# A nanobody against an actinomycete Rieske subunit

An arginine stood out on one strand of the target site, a long, positively charged side chain among acidic and aliphatic neighbours. The target was the Rieske iron-sulfur subunit of the cytochrome bc1 complex from Actinomycetes, and the binder was a 114-residue nanobody. Every structure and binding outcome described here was computed rather than measured.

Target sequence: MGLGLLAACSTGGDGGPRATPGGPLVALADVPVGGSVAVTTAAGDRIVVAQPTAGRVVAFSAICTHMRCTVAPDGELLRCPCHGSVFEAATGAVVDGPATEPLRAHPVRVEGDGVVEAST

Starting nanobody: DVQLQESGGGLVQAGGSLRLSCAASGSISSFRLMGWWRQAPGKEREFVARIFSDGDIFLADSVKGRFTISIDSAENTLALQMNRLKPEDTAVYYCFAYRGQRYWGQGTQVTVSS

Structure prediction before any mutation:
């Protein structure tokens, strides 16, 4: 009779789970191949981590370059919820506006079974 | 390869309506998103409307309440219904689609006389 709490993995424009200081941003196995996942760094930066091909990772700021809304993963794309700008997850490039500038790169690398921030 | 072809442009008086269509080679359901952009003489191409494969729709502020974007599954076309047209809507209208890369149509002229 009671409503159970649904474990809502909301994909809204709020970014992803915050990484633990000293730990990885996300497990490599949790990053869809051909897709991406939202993560908030320990420092509070909202990013997306993409795995364009198995074992190869890239990441970008999740802050949309149009009006600074937070983009969300959508398969191989990133979708801004505010005005509908679309970016490629693999490159951060604009697919369709109104945004005109690509997402800022956030260097990452694979370390063991996780994805970590990389030195620039 | 993907080919996009616009039709339905023309001359119309202010306050009138036009319906643009965009035919795609292959199934239109294979695109992740489609949309319309326009370019007036001497101006940069500007976003008009977009529809995602899940049915989500975005319109430029300048056309909200006047334009409607839709997919006609039976005809395999993207449509733009343009109502209450203004001279400022005069432009070449381009169909846009995305499937792994961006595809553009050749454009269709819309001219709105005052």
């Amino acid at each position: 009779m009671g409503l159970g709490l649904l474990a809502a993995c909301s994909t809204g424009g709020d970014g992803g789970p915050r990484a633990t200081p000293g730990g990885p941003l996300v497990a490599l196995a949790d990053v869809p191949v051909g897709g991406s996942v939202a993560v908030t760094t320990a420092a509070g930066d909202r990013i997306v981590v993409a795995q364009p091909t198995a074992g190869r990772v890239v990441a970008f700021s999740a802050i949309c370059t149009h009006m600074r809304c937070t983009v969300a993963p959508d398969g191989e794309l990133l979708r801004c919820p505010c005005h509908g700008s679309v970016f490629e997850a693999a490159t951060g490039a604009v697919v369709d506006g109104p945004a005109t500038e690509p997402l800022r790169a956030h260097p990452v690398r694979v370390e063991g079974d996780g994805v970590v921030e990389a030195s620039t | 390869d993907v080919q996009l072809q616009e039709s339905g442009g023309g001359l119309v008086q202010a306050g009138g309506s036009l319906r643009l269509s965009c035919a795609a080679s292959g199934s239109i359901s294979s695109f992740r998103l489609m949309g319309w952009w326009r370019q007036a003489p001497g101006k940069e191409r500007e976003f008009v409307a977009r529809i995602f494969s899940d049915g989500d729709i975005f319109l430029a502020d300048s056309v909200k309440g006047r334009f409607t974007i839709s997919i006609d599954s039976a005809e395999n076309t993207l449509a733009l219904q343009m109502n209450r047209l203004k001279p400022e809507d005069t432009a070449v209208y381009y169909c846009f689609a995305y499937r792994g890369q961006r595809y553009w149509g050749q454009g269709t002229q819309v001219t709105v006389s005052s």

Residues are numbered sequentially along each chain, without an antibody scheme. In the starting model that arginine, Arg79, paired with Asp54 and Asp56 of the binder's CDR2. The target's Asp96 met binder Trp37 and Arg50, while its Asp74 and Glu76 met binder Arg32. Each mutant was made from the best design so far, the incumbent, and compared with it.

## 1. S53K

With S53K in the binder, predicted binding to the target stayed put. Neither serine nor lysine at this CDR2 position kept a lasting contact, which suggests that the added charge had no partner. Elsewhere, binder Phe47 came to rest on target Pro98, to no evident benefit. The starting design remained the incumbent.

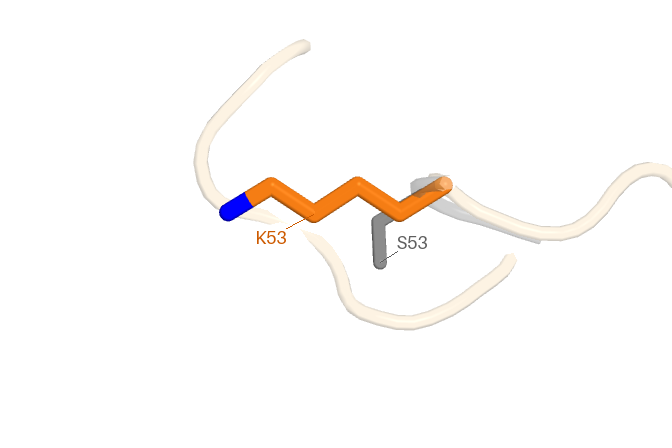
S53K, with the old side chain in gray and the new in orange; target residues, blue in other close-ups, are too distant to be drawn. Only one of the repeated predictions is pictured each time, with dashes for its possible hydrogen bonds; the description keeps to bonds found in a majority of the models.

## 2. R102K

R102K registered no predicted change from the incumbent and was set aside. Arginine at this CDR3 position only grazed target Val94 and Val95, and lysine did the same. Exchanging one long cation for another at the rim of the interface apparently mattered little.

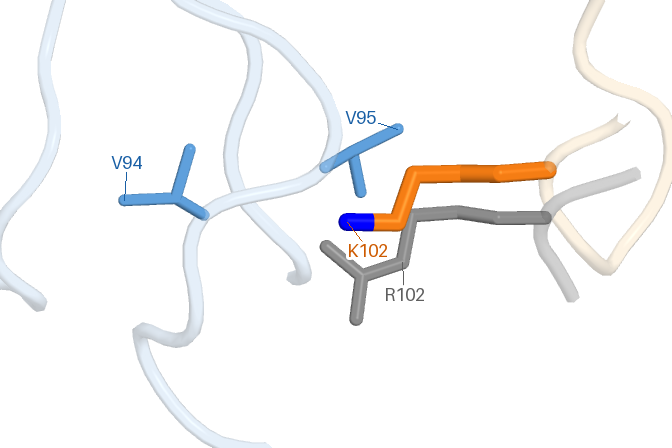
R102K beside target Val94 and Val95.

## 3. D56S

Applied to the incumbent, D56S was binding-neutral in the model and was not retained. The salt bridge from binder Asp56 to target Arg79 became a hydrogen bond from serine. A negative charge therefore seemed dispensable here, perhaps because binder Asp54 still supplied one to the same arginine.

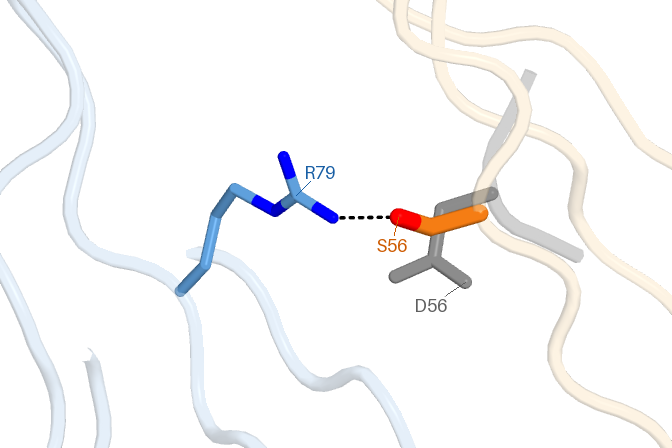
D56S beside target Arg79.

## 4. R32N

R32N was flagged for a predicted loss of affinity and was dropped. In CDR1, Arg32 had formed salt bridges with target Asp74 and Glu76, hydrogen-bonded to the Asp74 backbone and lain against Glu76 and Leu77. Asparagine kept only the Leu77 contact. It removed a positive charge from the vicinity of target Arg79, but that relief apparently did not repay the lost polar bonds.

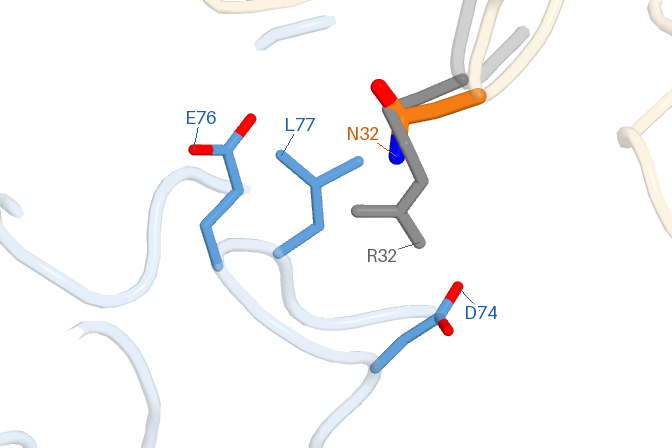
R32N with target Asp74, Glu76 and Leu77.

## 5. D56Q

In the modelled complex, the D56Q mutant bound more favorably than the incumbent, and it took that place. Glutamine replaced the salt bridge to target Arg79 with a hydrogen bond. Serine had made the same exchange without benefit, so bond type alone did not explain the gain. The longer glutamine may have met the guanidinium group at a better angle.

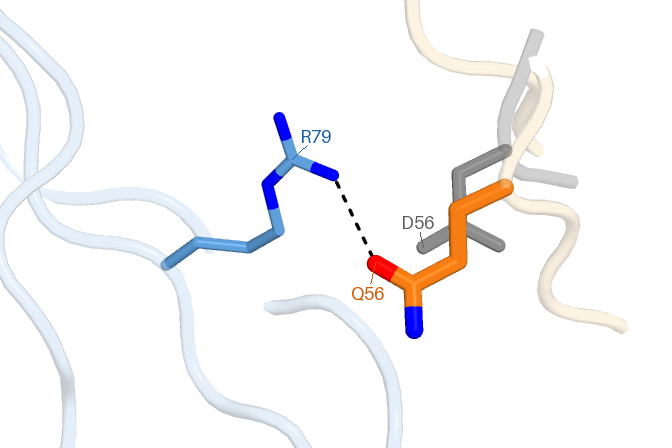
D56Q beside target Arg79.

## 6. F58Y

Relative to the incumbent, F58Y made the nanobody a poorer predicted binder and was rejected. Phe58 of CDR2 had covered the target's Pro81, Cys82, His83 and Gly84. Tyrosine kept the last two but traded Pro81 and Cys82 for Arg79, and binder Arg102 lost its packing against target Val95. The added hydroxyl may have shifted the ring from its seat.

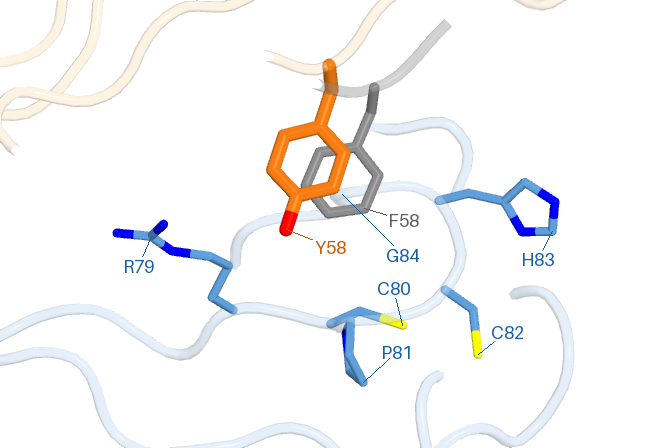
F58Y with the target segment from Arg79 to Gly84.

## 7. F58W

When F58W was made, predicted binding went down, so phenylalanine stayed. Tryptophan touched the same stretch of the target, Pro81 to Gly84. Binder Arg50 even gained contact with target Val86, and binder Tyr98 a hydrogen bond to target Glu88. These contacts did not explain the loss, although the larger indole may have fitted the loop less comfortably.

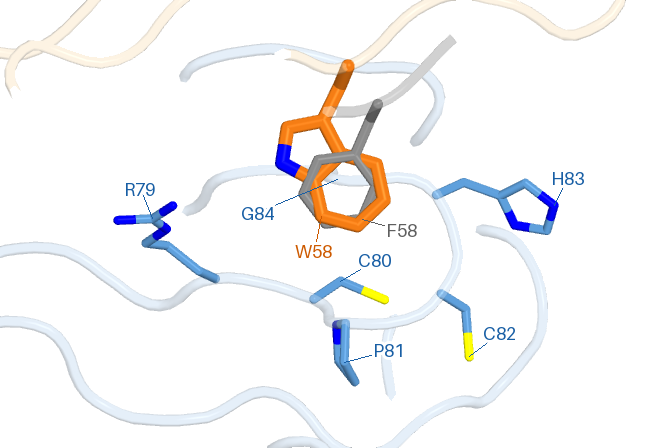
F58W with the target segment from Arg79 to Gly84.

## 8. F52S

F52S brought no computed change from the incumbent and was not kept. The CDR2 ring had lain against target Arg79 and Val86, whereas serine scarcely reached Arg79. Binder Arg32 and Arg50 each lost a hydrogen bond to the target backbone. New packing may have compensated, as binder Phe47 met target Asp96 and Gly97, and binder Phe96 met target Val95.

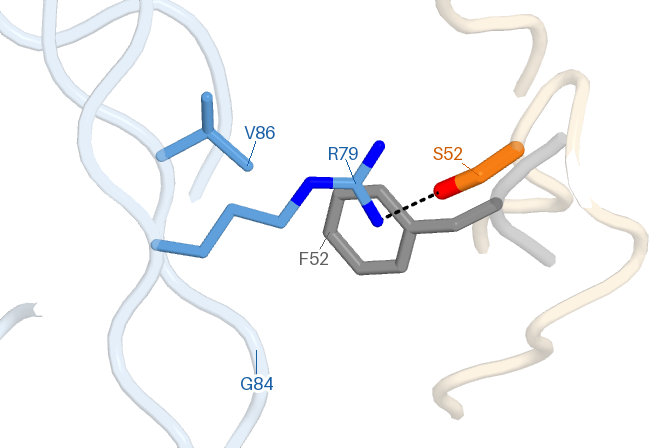
F52S with target Arg79, Gly84 and Val86.

## 9. R32V

Introduced into the incumbent, R32V was predicted to disfavor binding and was discarded. Valine preserved the contact with target Leu77 but gave up the salt bridges to Asp74 and Glu76 and the backbone hydrogen bond. A polar and a nonpolar replacement had now fared alike, suggesting that this acidic patch called for arginine's charge and reach.

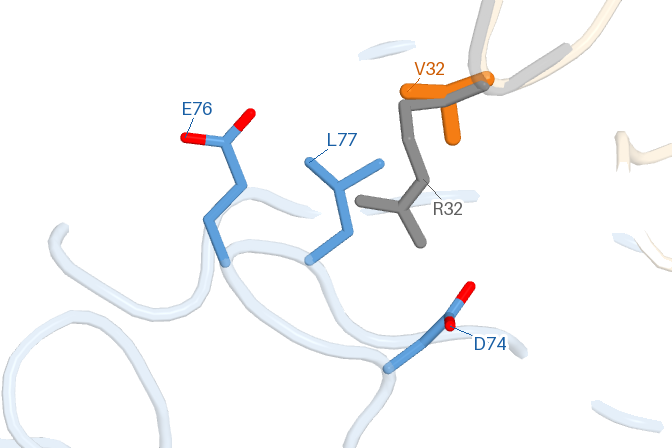
R32V with target Asp74, Glu76 and Leu77.

## 10. R50K

The prediction for R50K signalled a gain in affinity, and the incumbent became D56Q+R50K. Like arginine, lysine at this CDR2 position formed a salt bridge with target Asp96 and hydrogen bonds to the backbones of Gly84 and Gly97. Its packing moved from Asp96 to Gly84. A compact ammonium group may have fitted among these three acceptors better than a broad, flat guanidinium.

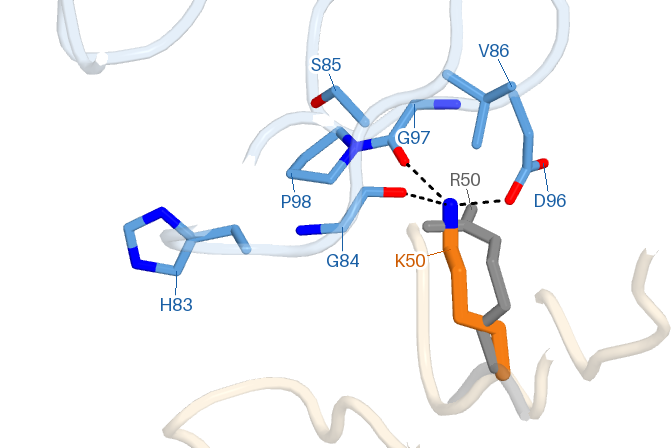
R50K amid target residues including Gly84, Asp96 and Gly97.

## 11. F58E

The F58E mutant was computed to bind far less favorably than the incumbent and was rejected. Glutamate gained a salt bridge to target Arg79 and still touched Gly84, but it abandoned Pro81, Cys82 and His83. Binder Lys50 also shifted its packing from target Gly84 to Val86 and Asp96. Another ion pair was apparently a poor exchange for a nonpolar ring covering the loop.

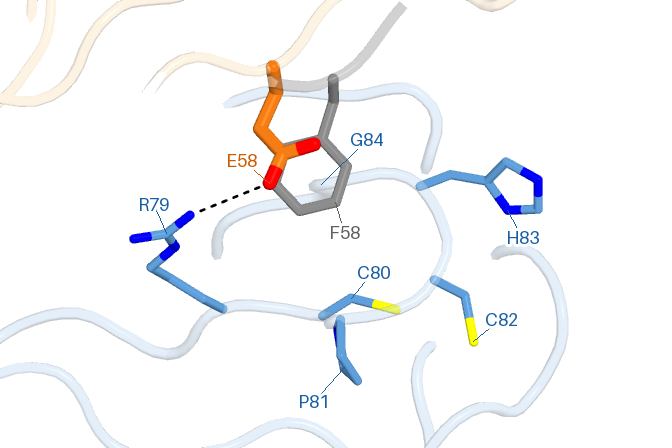
F58E with the target segment from Arg79 to Gly84.

## 12. K50A

Compared with the incumbent, K50A made a far poorer binder in the prediction, and lysine stayed. Alanine only brushed target Asp96, losing the salt bridge and the hydrogen bonds to Gly84 and Gly97. Binder Phe47 settled against target Asp96 and Gly97, but a phenyl ring could not donate the bonds that had linked two stretches of the target chain.

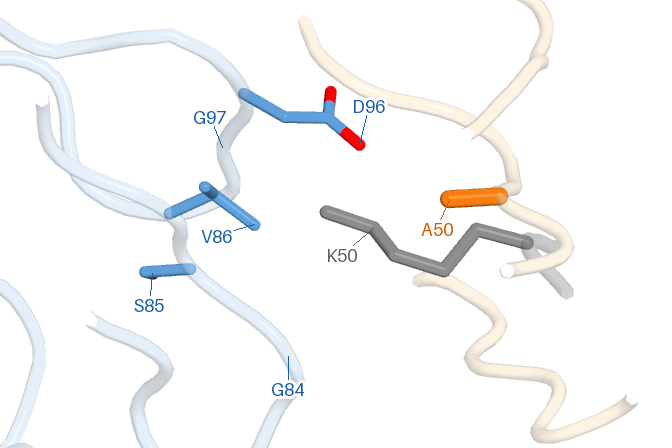
K50A amid target residues including Gly84, Asp96 and Gly97.

## 13. R102Y

With R102Y in place, expected binding held level, and the substitution was not adopted. Where arginine had just skimmed target Val95, tyrosine lay against Val95 and Asp96 and hydrogen-bonded to the latter. The added contacts brought no net gain, possibly because a hydrogen bond at the rim largely replaces one to water.

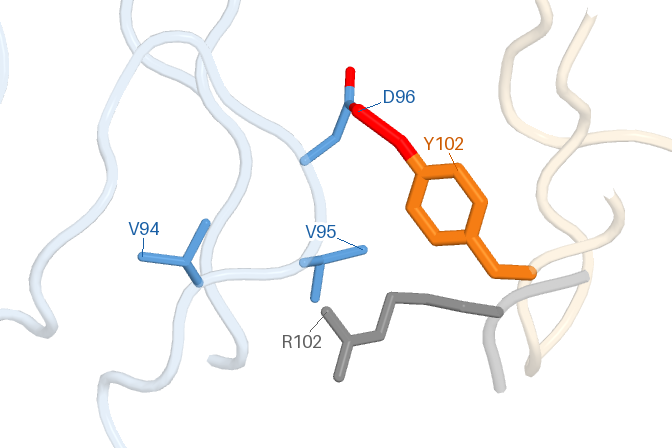
R102Y with target Val94, Val95 and Asp96.

## 14. R99N

R99N registered a predicted improvement on the incumbent, which became D56Q+R50K+R99N. Neither arginine nor asparagine at this CDR3 position held a persistent contact with the target, so the contacts offered no explanation. An effect on loop conformation or overall charge was conceivable.

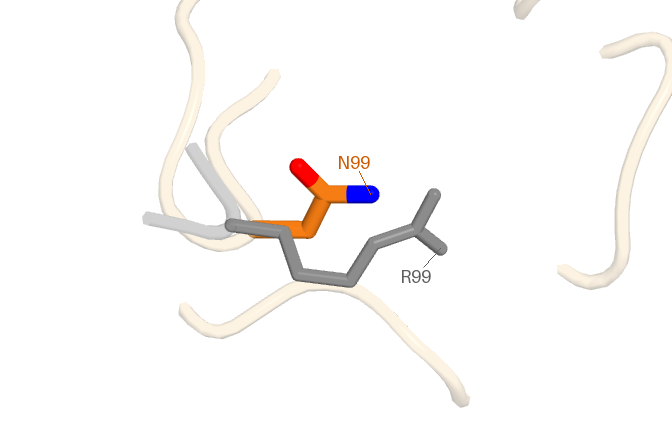
R99N, with no target residue near enough to be drawn.

## 15. Y98M

Applied to the new incumbent, Y98M disfavored modelled binding and was dropped. Tyr98 of CDR3 had spanned target Leu77 and Val95, while methionine reached only Val95. Binder Leu33 and Trp37 also lost their packing against target Asp96. The rigid ring may have both covered the aliphatic patch and braced its neighbours in a way a flexible chain could not.

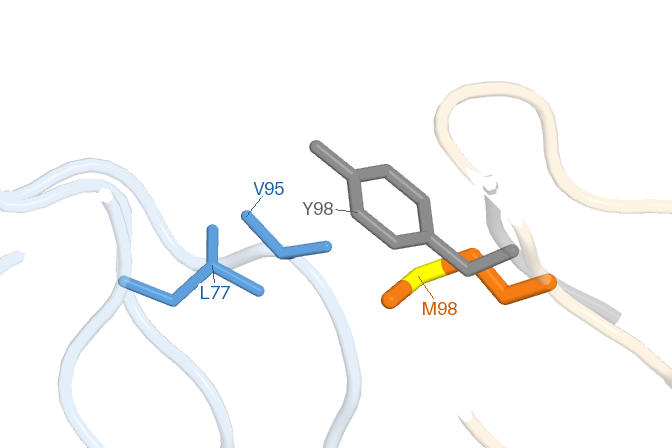
Y98M with target Leu77 and Val95.

## 16. D54T

D54T was flagged for a large predicted loss of affinity and was discarded. Binder Asp54 had formed a salt bridge with target Arg79, which threonine hardly touched. With glutamine at binder position 56, the substitution removed the last binder carboxylate paired with that arginine, a likely reason for the heavy cost.

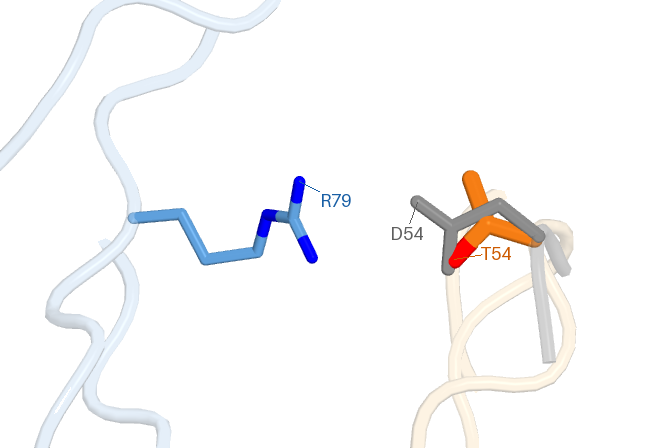
D54T beside target Arg79.

## 17. F52M

In the computed complex, the F52M mutant bound about as favorably as the incumbent, which was retained. Methionine took over the ring's contacts with target Arg79 and Val86, while binder Leu33 gained contact with Val86 and binder Phe58 with Arg79. Together with the serine result, this suggested that position 52 did not require an aromatic ring.

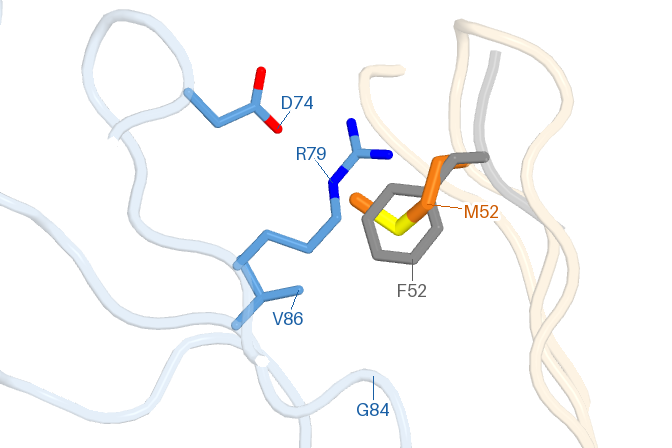
F52M with target Asp74, Arg79, Gly84 and Val86.

## 18. K50R

Relative to the incumbent, the reversion K50R gave a poorer predicted binder, so lysine was kept. Arginine preserved the salt bridge to target Asp96 and both backbone hydrogen bonds, but its packing returned from Gly84 to Asp96. Binder Leu33 moved from target Asp96 to Val86. The preference for lysine thus held with Asn99 in the binder, again pointing to shape, since the charge was the same.

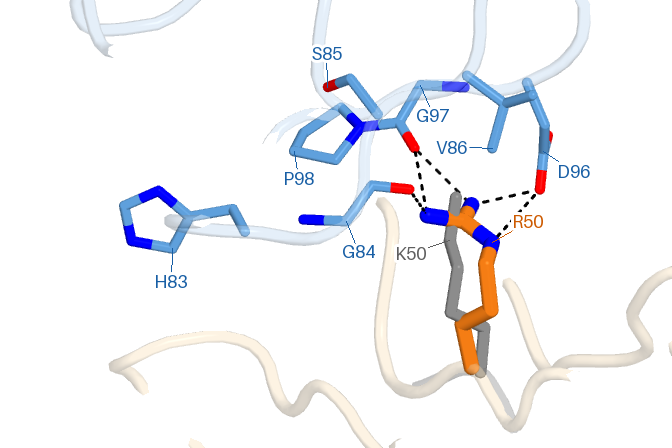
K50R amid target residues including Gly84, Asp96 and Gly97.

## The resulting design

The best design overall was D56Q+R50K+R99N. It was predicted to bind far better than the starting nanobody, and its interface was modelled with confidence.

Final nanobody: DVQLQESGGGLVQAGGSLRLSCAASGSISSFRLMGWWRQAPGKEREFVAKIFSDGQIFLADSVKGRFTISIDSAENTLALQMNRLKPEDTAVYYCFAYNGQRYWGQGTQVTVSS

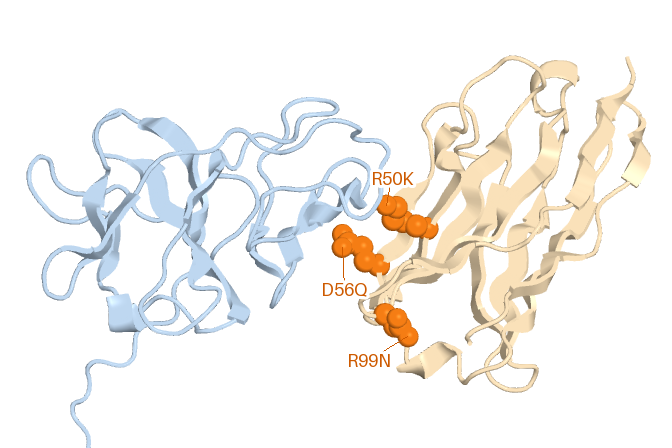
The whole final complex, with the target in pale blue, the binder in pale orange and the side chains of D56Q+R50K+R99N as orange spheres.

## What the target asked of a binder

The predictions favored three charged anchors on the binder. Arg32 reached the target's Asp74 and Glu76, Asp54 paired with its Arg79, and Lys50 joined its Asp96 to the backbones of Gly84 and Gly97. Lysine outperformed arginine at position 50, and glutamine at position 56 was the best second partner for Arg79 among those tried.

They also favored two aromatic rings, binder Phe58 over the target's Pro81 to Gly84 and binder Tyr98 across its Leu77 and Val95. Binder Leu33, Trp37 and Phe96 surrounded target Asp96 but were never varied. Binder positions 52, 53 and 102 tolerated the substitutions tested, and asparagine was preferred to arginine at 99 despite making no lasting contact.

The changes to avoid, by these predictions, were shorter or neutral replacements that broke the anchors' salt bridges, a hydroxyl, larger ring or carboxylate at position 58, and methionine in place of the ring at 98.